# Mutating a minibinder against a bacterial GNAT domain protein

## The starting design

The target was a bacterial acetyltransferase (GNAT) domain-containing protein, and the starting design was a helical minibinder of 71 residues.

Target sequence: MGRLIPPEPLSPAHCVGNFDCGITSLNLWIRHQALKNEASGASRTFVVCQENEVVAYYALATGSIIRQKAPGKIRRAMPDPIPVMVLGRLAVALGTQGGGLGGGLLKDAILRTYNVSLQVGVRALLAHALSEDAKAFYLRHGFIESPIEPMTLMLNLQEVQNTLEKNIHG

Starting binder sequence: DDILEEFGLGPKQVKTRSARLARIDELLAERIGPRRVARMTPEQKIEFFKQMVKFDFGEEYDEEEEEAAAQ

Folding the sequences together gives this model.
Amino acid sequence: MGRLIPPEPLSPAHCVGNFDCGITSLNLWIRHQALKNEASGASRTFVVCQENEVVAYYALATGSIIRQKAPGKIRRAMPDPIPVMVLGRLAVALGTQGGGLGGGLLKDAILRTYNVSLQVGVRALLAHALSEDAKAFYLRHGFIESPIEPMTLMLNLQEVQNTLEKNIHG
Amino acid sequence: DDILEEFGLGPKQVKTRSARLARIDELLAERIGPRRVARMTPEQKIEFFKQMVKFDFGEEYDEEEEEAAAQ
Repeated sequence: MGRLIPPEPLSPAHCVGNFDCGITSLNLWIRHQALKNEASGASRTFVVCQENEVVAYYALATGSIIRQKAPGKIRRAMPDPIPVMVLGRLAVALGTQGGGLGGGLLKDAILRTYNVSLQVGVRALLAHALSEDAKAFYLRHGFIESPIEPMTLMLNLQEVQNTLEKNIHG
Repeated sequence: DDILEEFGLGPKQVKTRSARLARIDELLAERIGPRRVARMTPEQKIEFFKQMVKFDFGEEYDEEEEEAAAQ
């Protein structure tokens, strides 16, 4: 049985060449760009491996959003633009989809972002949903819509404990 | 070596504007869904794809933009 290793920072030792989540741009990104971004500091990539093969990944980078894009609870008492962490990519290999790995990966990203927010100013974790299924996935995990960009979703880091309790009970 | 060749958009892989647009159509459909792509103009599809590549890979399209604009 191939055991899944908890999410860990991407390194050159990880095998990415066969990664296939069904989306060409995400397959090419982990194969060709992710390590370059690690080296330059443009993003940080975290991977789940099975038998030395990457089977899922997400990437984090800092960002900002204009106040009009944020819900009131997130925008209150914040500058313009609002500092955020961007979940730029989250991908799961076709062979491992449907097993809850995506949710586990998202929970890891939320906790990691929350821990960063204890050290530097980050108000929310932001995701851009490119499909309705992706949007539903984020909504189930406590993300809320931008009032002006319905496919832009944000998780208020001040409510992380409540989000985790909802996911356990929901 | 060329990220466009990895997308199937190299000059030997797609030789006409029509073939290039058809490939971009496929690539966008897998990422954002065919319904959303069907509502886009060719210019919107090209711009979305250019922004996706710039965001994902940091690549500039200056050479490819000049070739496309020369058509």

All structures and changes in binding described here were computed, not measured in the laboratory.

The binder met a mostly helical patch of the target with three of its own helices. From helix 1, Ile3 and Glu6 lay against target Leu28 and His32, while Phe7 covered target Thr24, Ser25 and Leu28. From helix 2, Leu27, Glu30 and Arg31 gathered around target Ile23, Thr24 and Ser25, with Arg31 also reaching target Leu130. From helix 4, Met52, Phe55, Asp56 and Phe57 spanned a surface that included target Ser25, Trp29 and Arg89.

A script chose the mutations. Each candidate was built on the current lead, the best design up to that point, and compared with it.

## Helix 4 at target Trp29 and Arg89

The first candidate carried F57I. Binder Phe57 had packed against target Leu28, Trp29 and Gln33. With F57I, the predicted association with the target deteriorated sharply, and the model could not place the binder reliably. Isoleucine is hydrophobic but smaller and branched near the backbone, so it probably could not replace the broad face of the ring.

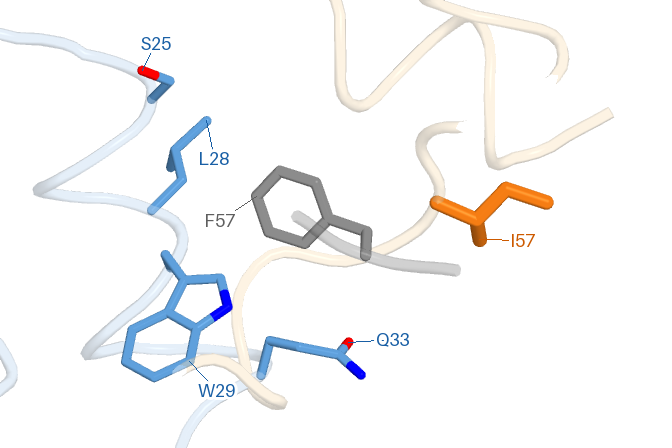
F57I overlaid on the earlier pose, with the old side chain in gray, the new one in orange, and target Ser25, Leu28, Trp29 and Gln33 in blue. Each close-up shows one of several predicted models, with close polar atoms joined by dashes; the description keeps to bonds found in a majority of the models.

D56W altered the neighboring binder residue, Asp56, which formed a salt bridge with target Arg89 and a hydrogen bond from its backbone to target Trp29. It appeared that D56W left predicted affinity far lower. No dependable pose emerged. Tryptophan removes the negative charge and adds considerable bulk, and either could have been responsible.

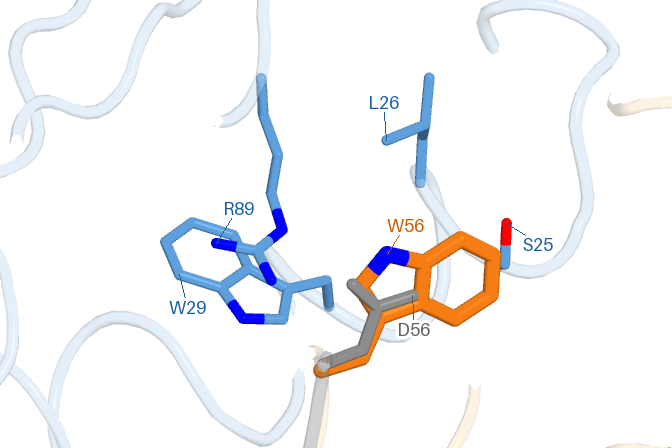
D56W overlaid on the earlier pose, near target Ser25, Leu26, Trp29 and Arg89.

F57Q put a polar side chain where the binder's ring had met target Leu28, Trp29 and Gln33. The model suggested that affinity was much lower than before, and the binding position was again uncertain. A flexible amide is probably a poor cover for leucine and tryptophan. Together with F57I, this pointed to a need for both shape and hydrophobicity.

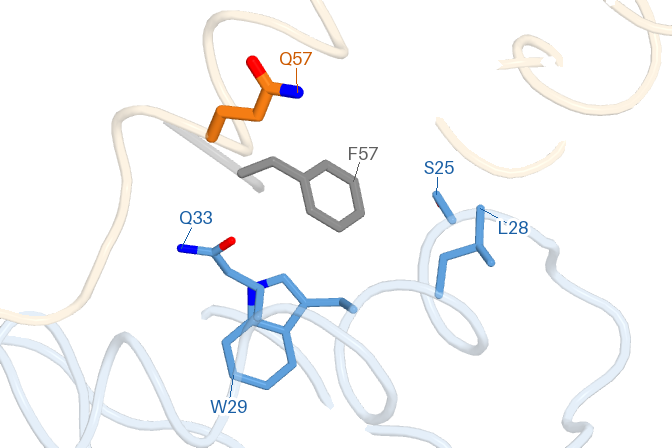
F57Q overlaid on the earlier pose, near target Ser25, Leu28, Trp29 and Gln33.

D56N replaced the binder aspartate that paired with target Arg89 by its neutral amide. The predicted outcome was a large loss of binding, with no trustworthy pose. Because asparagine is almost the same size as aspartate, the result implicated the lost charge. The starting design remained the current lead.

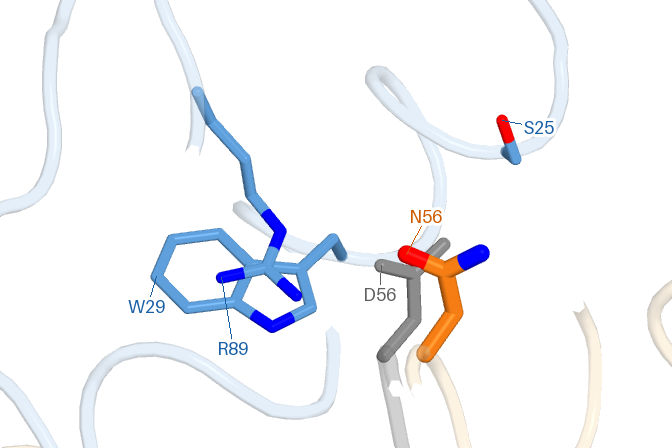
D56N overlaid on the earlier pose, near target Ser25, Trp29 and Arg89.

## The amino terminus, helix 1 and neighboring contacts

D1S changed the binder's first residue, a loop aspartate without lasting contact with the target. With this mutation, the modelled association improved. Ser1 made no persistent contact either, so the interface offered no direct explanation. The candidate became the current lead, and D1S was carried forward.

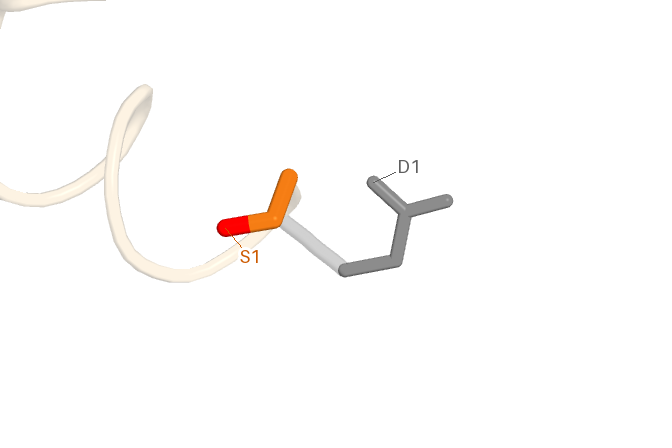
D1S with the old binder overlaid on the new pose, and no target residue near enough to draw.

F7L shortened binder Phe7, which lay across target Thr24, Ser25 and Leu28. The mutation appeared to leave predicted affinity lower. Leu7 reached only Leu28. Elsewhere, binder Met52 lost its contact with target Ser25, while binder Phe55 settled more closely against target Arg89. The ring's wider reach probably mattered, and the mutation was dropped.

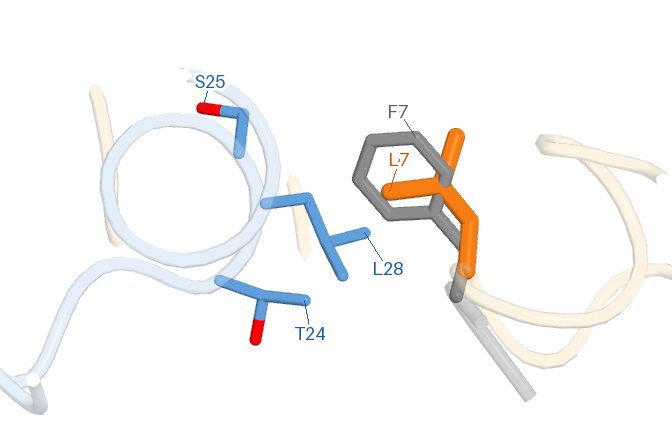
F7L beside target Thr24, Ser25 and Leu28.

The next candidate combined I3M, F7K and F57H. In the current lead, all three original residues touched target Leu28, with Phe7 also covering Thr24 and Ser25, and Phe57 covering Trp29 and Gln33. The model suggested far lower affinity than before and gave no reliable arrangement of the complex. Placing a charged lysine and a polar histidine around an exposed leucine was a plausible cause, although the three effects could not be separated.

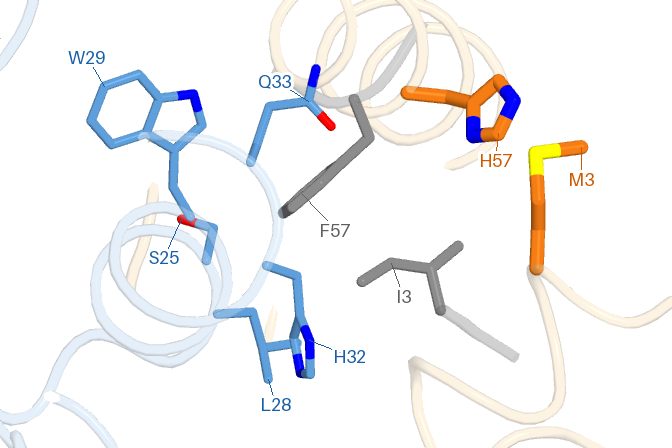
F57H and I3M overlaid on the earlier pose, near target Ser25, Leu28, Trp29, His32 and Gln33.

## Helices 2 and 4 around target Thr24 and Arg89

D56S put a small hydroxyl side chain in place of the binder aspartate bonded to target Arg89 and Trp29. The computed outcome was a loss of binding, though a milder one than with tryptophan or asparagine. Ser56 hydrogen-bonded to Arg89, but the salt bridge and the backbone bond to Trp29 were gone. A neutral hydrogen bond apparently replaced the charge pair only in part. Why serine fared better than asparagine remained unclear.

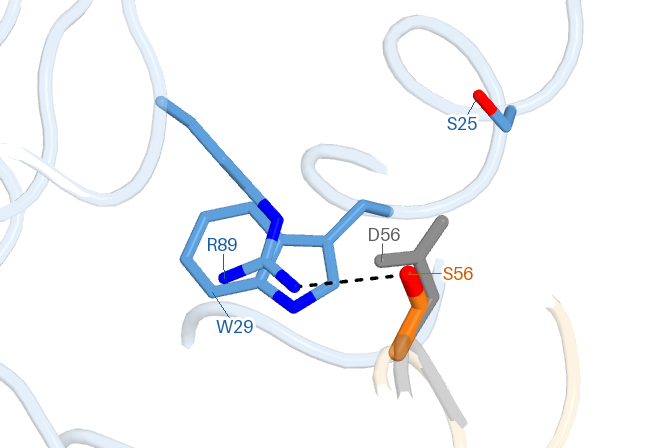
D56S beside target Ser25, Trp29 and Arg89.

E30R, M52Q and F55Y were introduced together. Binder Glu30 had rested against target Ile23 and Thr24, hydrogen-bonding to both the backbone and side chain of Thr24. Binder Met52 touched target Ser25, and Phe55 only grazed target Arg89. With these mutations, the predicted association deteriorated greatly. Arg30 merely brushed target Gly22 and Ile23, whereas Gln52 kept the Ser25 contact and Tyr55 lay against Arg89. The missing bonds to Thr24 were the likeliest cause, since arginine cannot accept hydrogen bonds as a carboxylate does, but E30R was not tested alone.

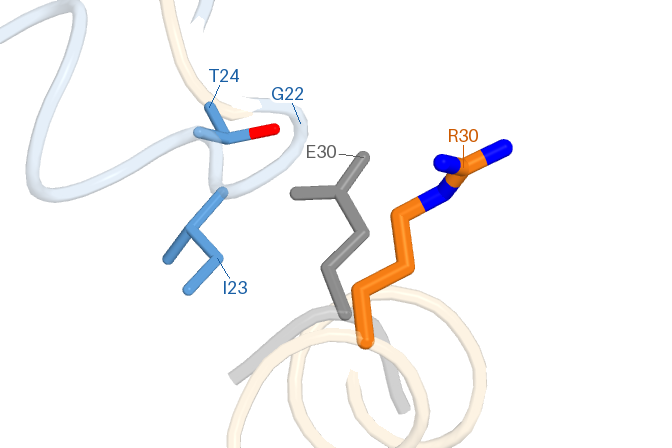
E30R beside target Gly22, Ile23 and Thr24.

Another candidate joined E30R with R31Y and F57I. Besides the Glu30 bonds to target Thr24 and the Phe57 packing at target Trp29, this involved binder Arg31, which touched target Ile23 and Leu130 and hydrogen-bonded to Ser25. Predicted affinity appeared to end up far lower, and the binder had no well-defined placement. F57I alone had produced a similar result, so little could be inferred about the helix 2 mutations.

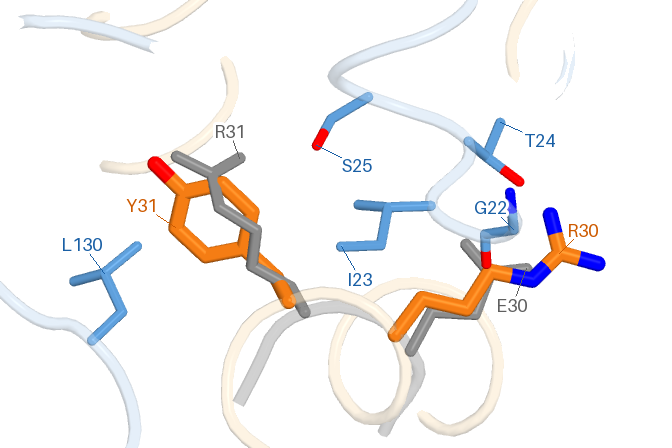
R31Y and E30R overlaid on the earlier pose, near target Gly22, Ile23, Thr24, Ser25 and Leu130.

## The loop at position 13 and the face around helix 4

Q13N shortened a binder loop glutamine that had no regular contact with the target. The model suggested that affinity stayed about where it was. Asn13 also remained clear of the target, as might be expected of a conservative change outside the interface. It was not retained.

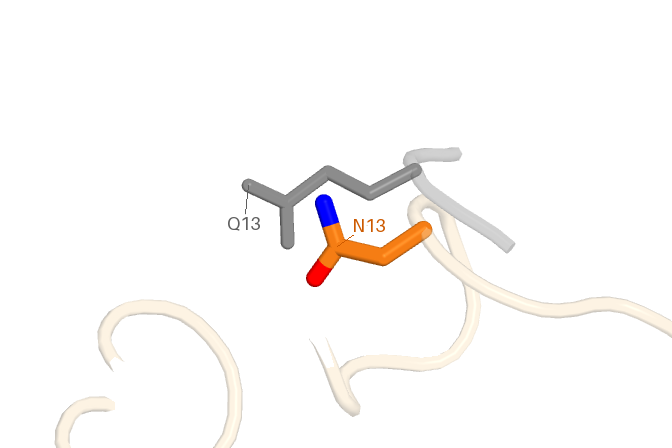
Q13N, with no target residue near enough to draw.

F55N replaced binder Phe55, whose ring made only marginal contact with target Arg89. The predicted outcome was a gain in binding. Asn55 touched Arg89 just as lightly, so the contacts did not account for the gain. A small polar residue may have suited this charged edge better than a little-used hydrophobic ring. The candidate, now carrying D1S and F55N, became the current lead.

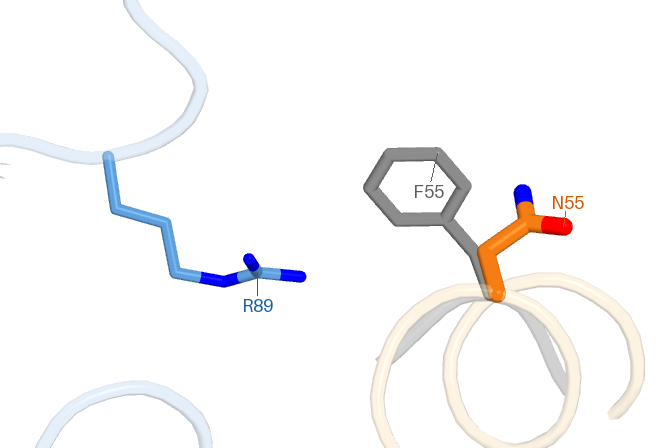
F55N beside target Arg89.

R31K, D56Y and F57L were then combined. Binder Arg31 had lain against target Ile23 and Leu130, Asp56 had bonded to target Arg89 and Trp29, and Phe57 had covered target Leu28, Trp29 and Gln33. With this set, the modelled association deteriorated severely, and no convincing pose was found. Losing both the charge at 56 and the ring at 57 fitted the earlier results, but no single mutation could be blamed.

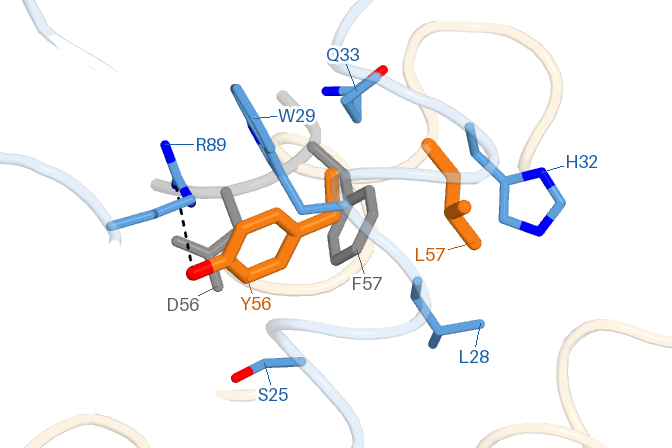
D56Y and F57L near target Ser25, Leu28, Trp29, His32, Gln33 and Arg89.

Q13N was tried again on the current lead, where binder Gln13 still lay away from the target. It appeared to leave predicted affinity essentially unchanged. Asn13 formed no stable contact, and binder Glu6 lost its packing against target His32 without evident cost. The mutation was again set aside.

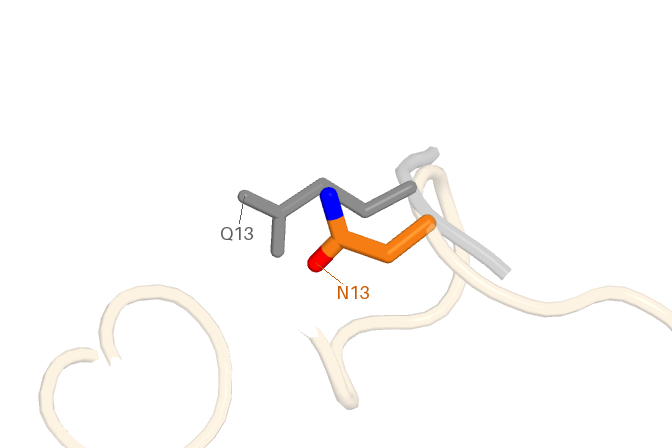
Q13N in the F55N background, with no target residue near enough to draw.

D56Y was next examined alone, replacing the binder aspartate that held target Arg89 and Trp29. The model suggested much lower affinity than before. Tyr56 kept the backbone hydrogen bond to Trp29 and packed against target Ser25, Leu26 and Arg89, but it could not form the salt bridge. Extra packing apparently did not make up for the charge, in line with the other neutral replacements here.

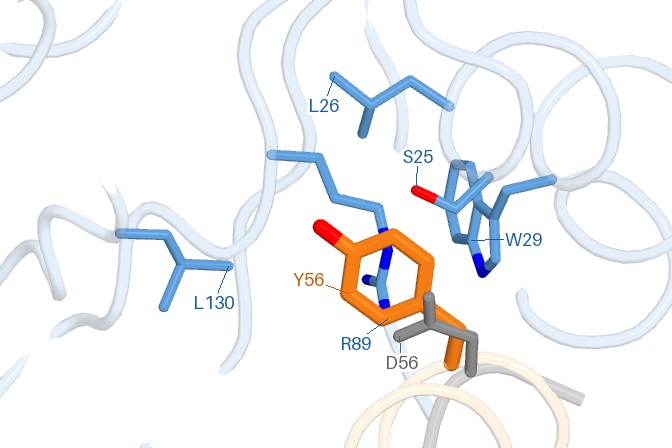
D56Y beside target Ser25, Leu26, Trp29, Arg89 and Leu130.

## The periphery of helices 4 and 5

F48Y, E59I and E66A changed binder residues in helix 4, the following loop and helix 5, respectively. None had been in sustained contact with the target. The computed outcome was a gain in binding. Tyr48 lightly touched target Leu130, Ile59 and Ala66 stayed out of contact, and binder Ile3 lost its packing against target Leu28. These small shifts did not clearly explain the gain, which could not be assigned to any one mutation. All three were kept.

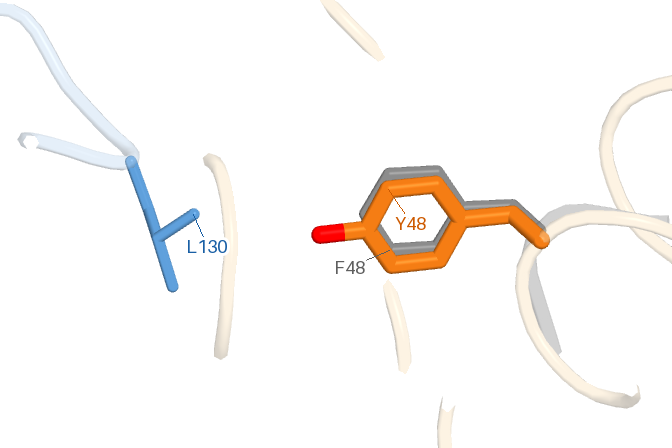
F48Y beside target Leu130.

## The resulting design

That candidate was the best overall, carrying D1S, F48Y, F55N, E59I and E66A.

Final binder sequence: SDILEEFGLGPKQVKTRSARLARIDELLAERIGPRRVARMTPEQKIEYFKQMVKNDFGIEYDEEEAEAAAQ

Its predicted binding was far better than that of the starting design, and its interface was modelled with confidence. The central contacts were preserved. In addition, binder Glu6 hydrogen-bonded to target His32, and binder Ile32 packed against target Leu130.

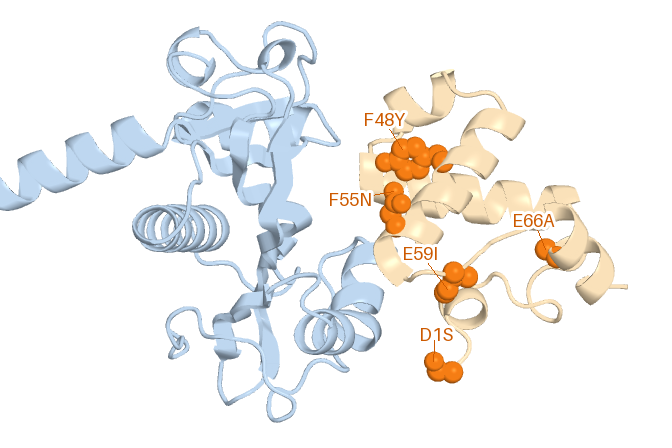
The final complex, with the target in pale blue, the binder in pale orange, and side chains that differ from the start as orange spheres.

## What this target wants from a binder

The predictions favored an aspartate at binder position 56, paired with target Arg89, and a phenylalanine at 57, covering target Leu28, Trp29 and Gln33. They also favored phenylalanine over leucine at 7, where the ring spanned target Thr24, Ser25 and Leu28. Glu30 and Arg31 supplied hydrogen bonds to target Thr24 and Ser25 and seemed worth keeping, although they were only mutated in combinations.

The changes to avoid, on this evidence, were neutral residues at 56, even ones that added packing, and aliphatic or polar replacements for the ring at 57. Room for predicted improvement lay at the edge of the interface and beyond it, including a small polar residue at 55, with the salt bridge and the aromatic contacts at positions 7 and 57 left intact.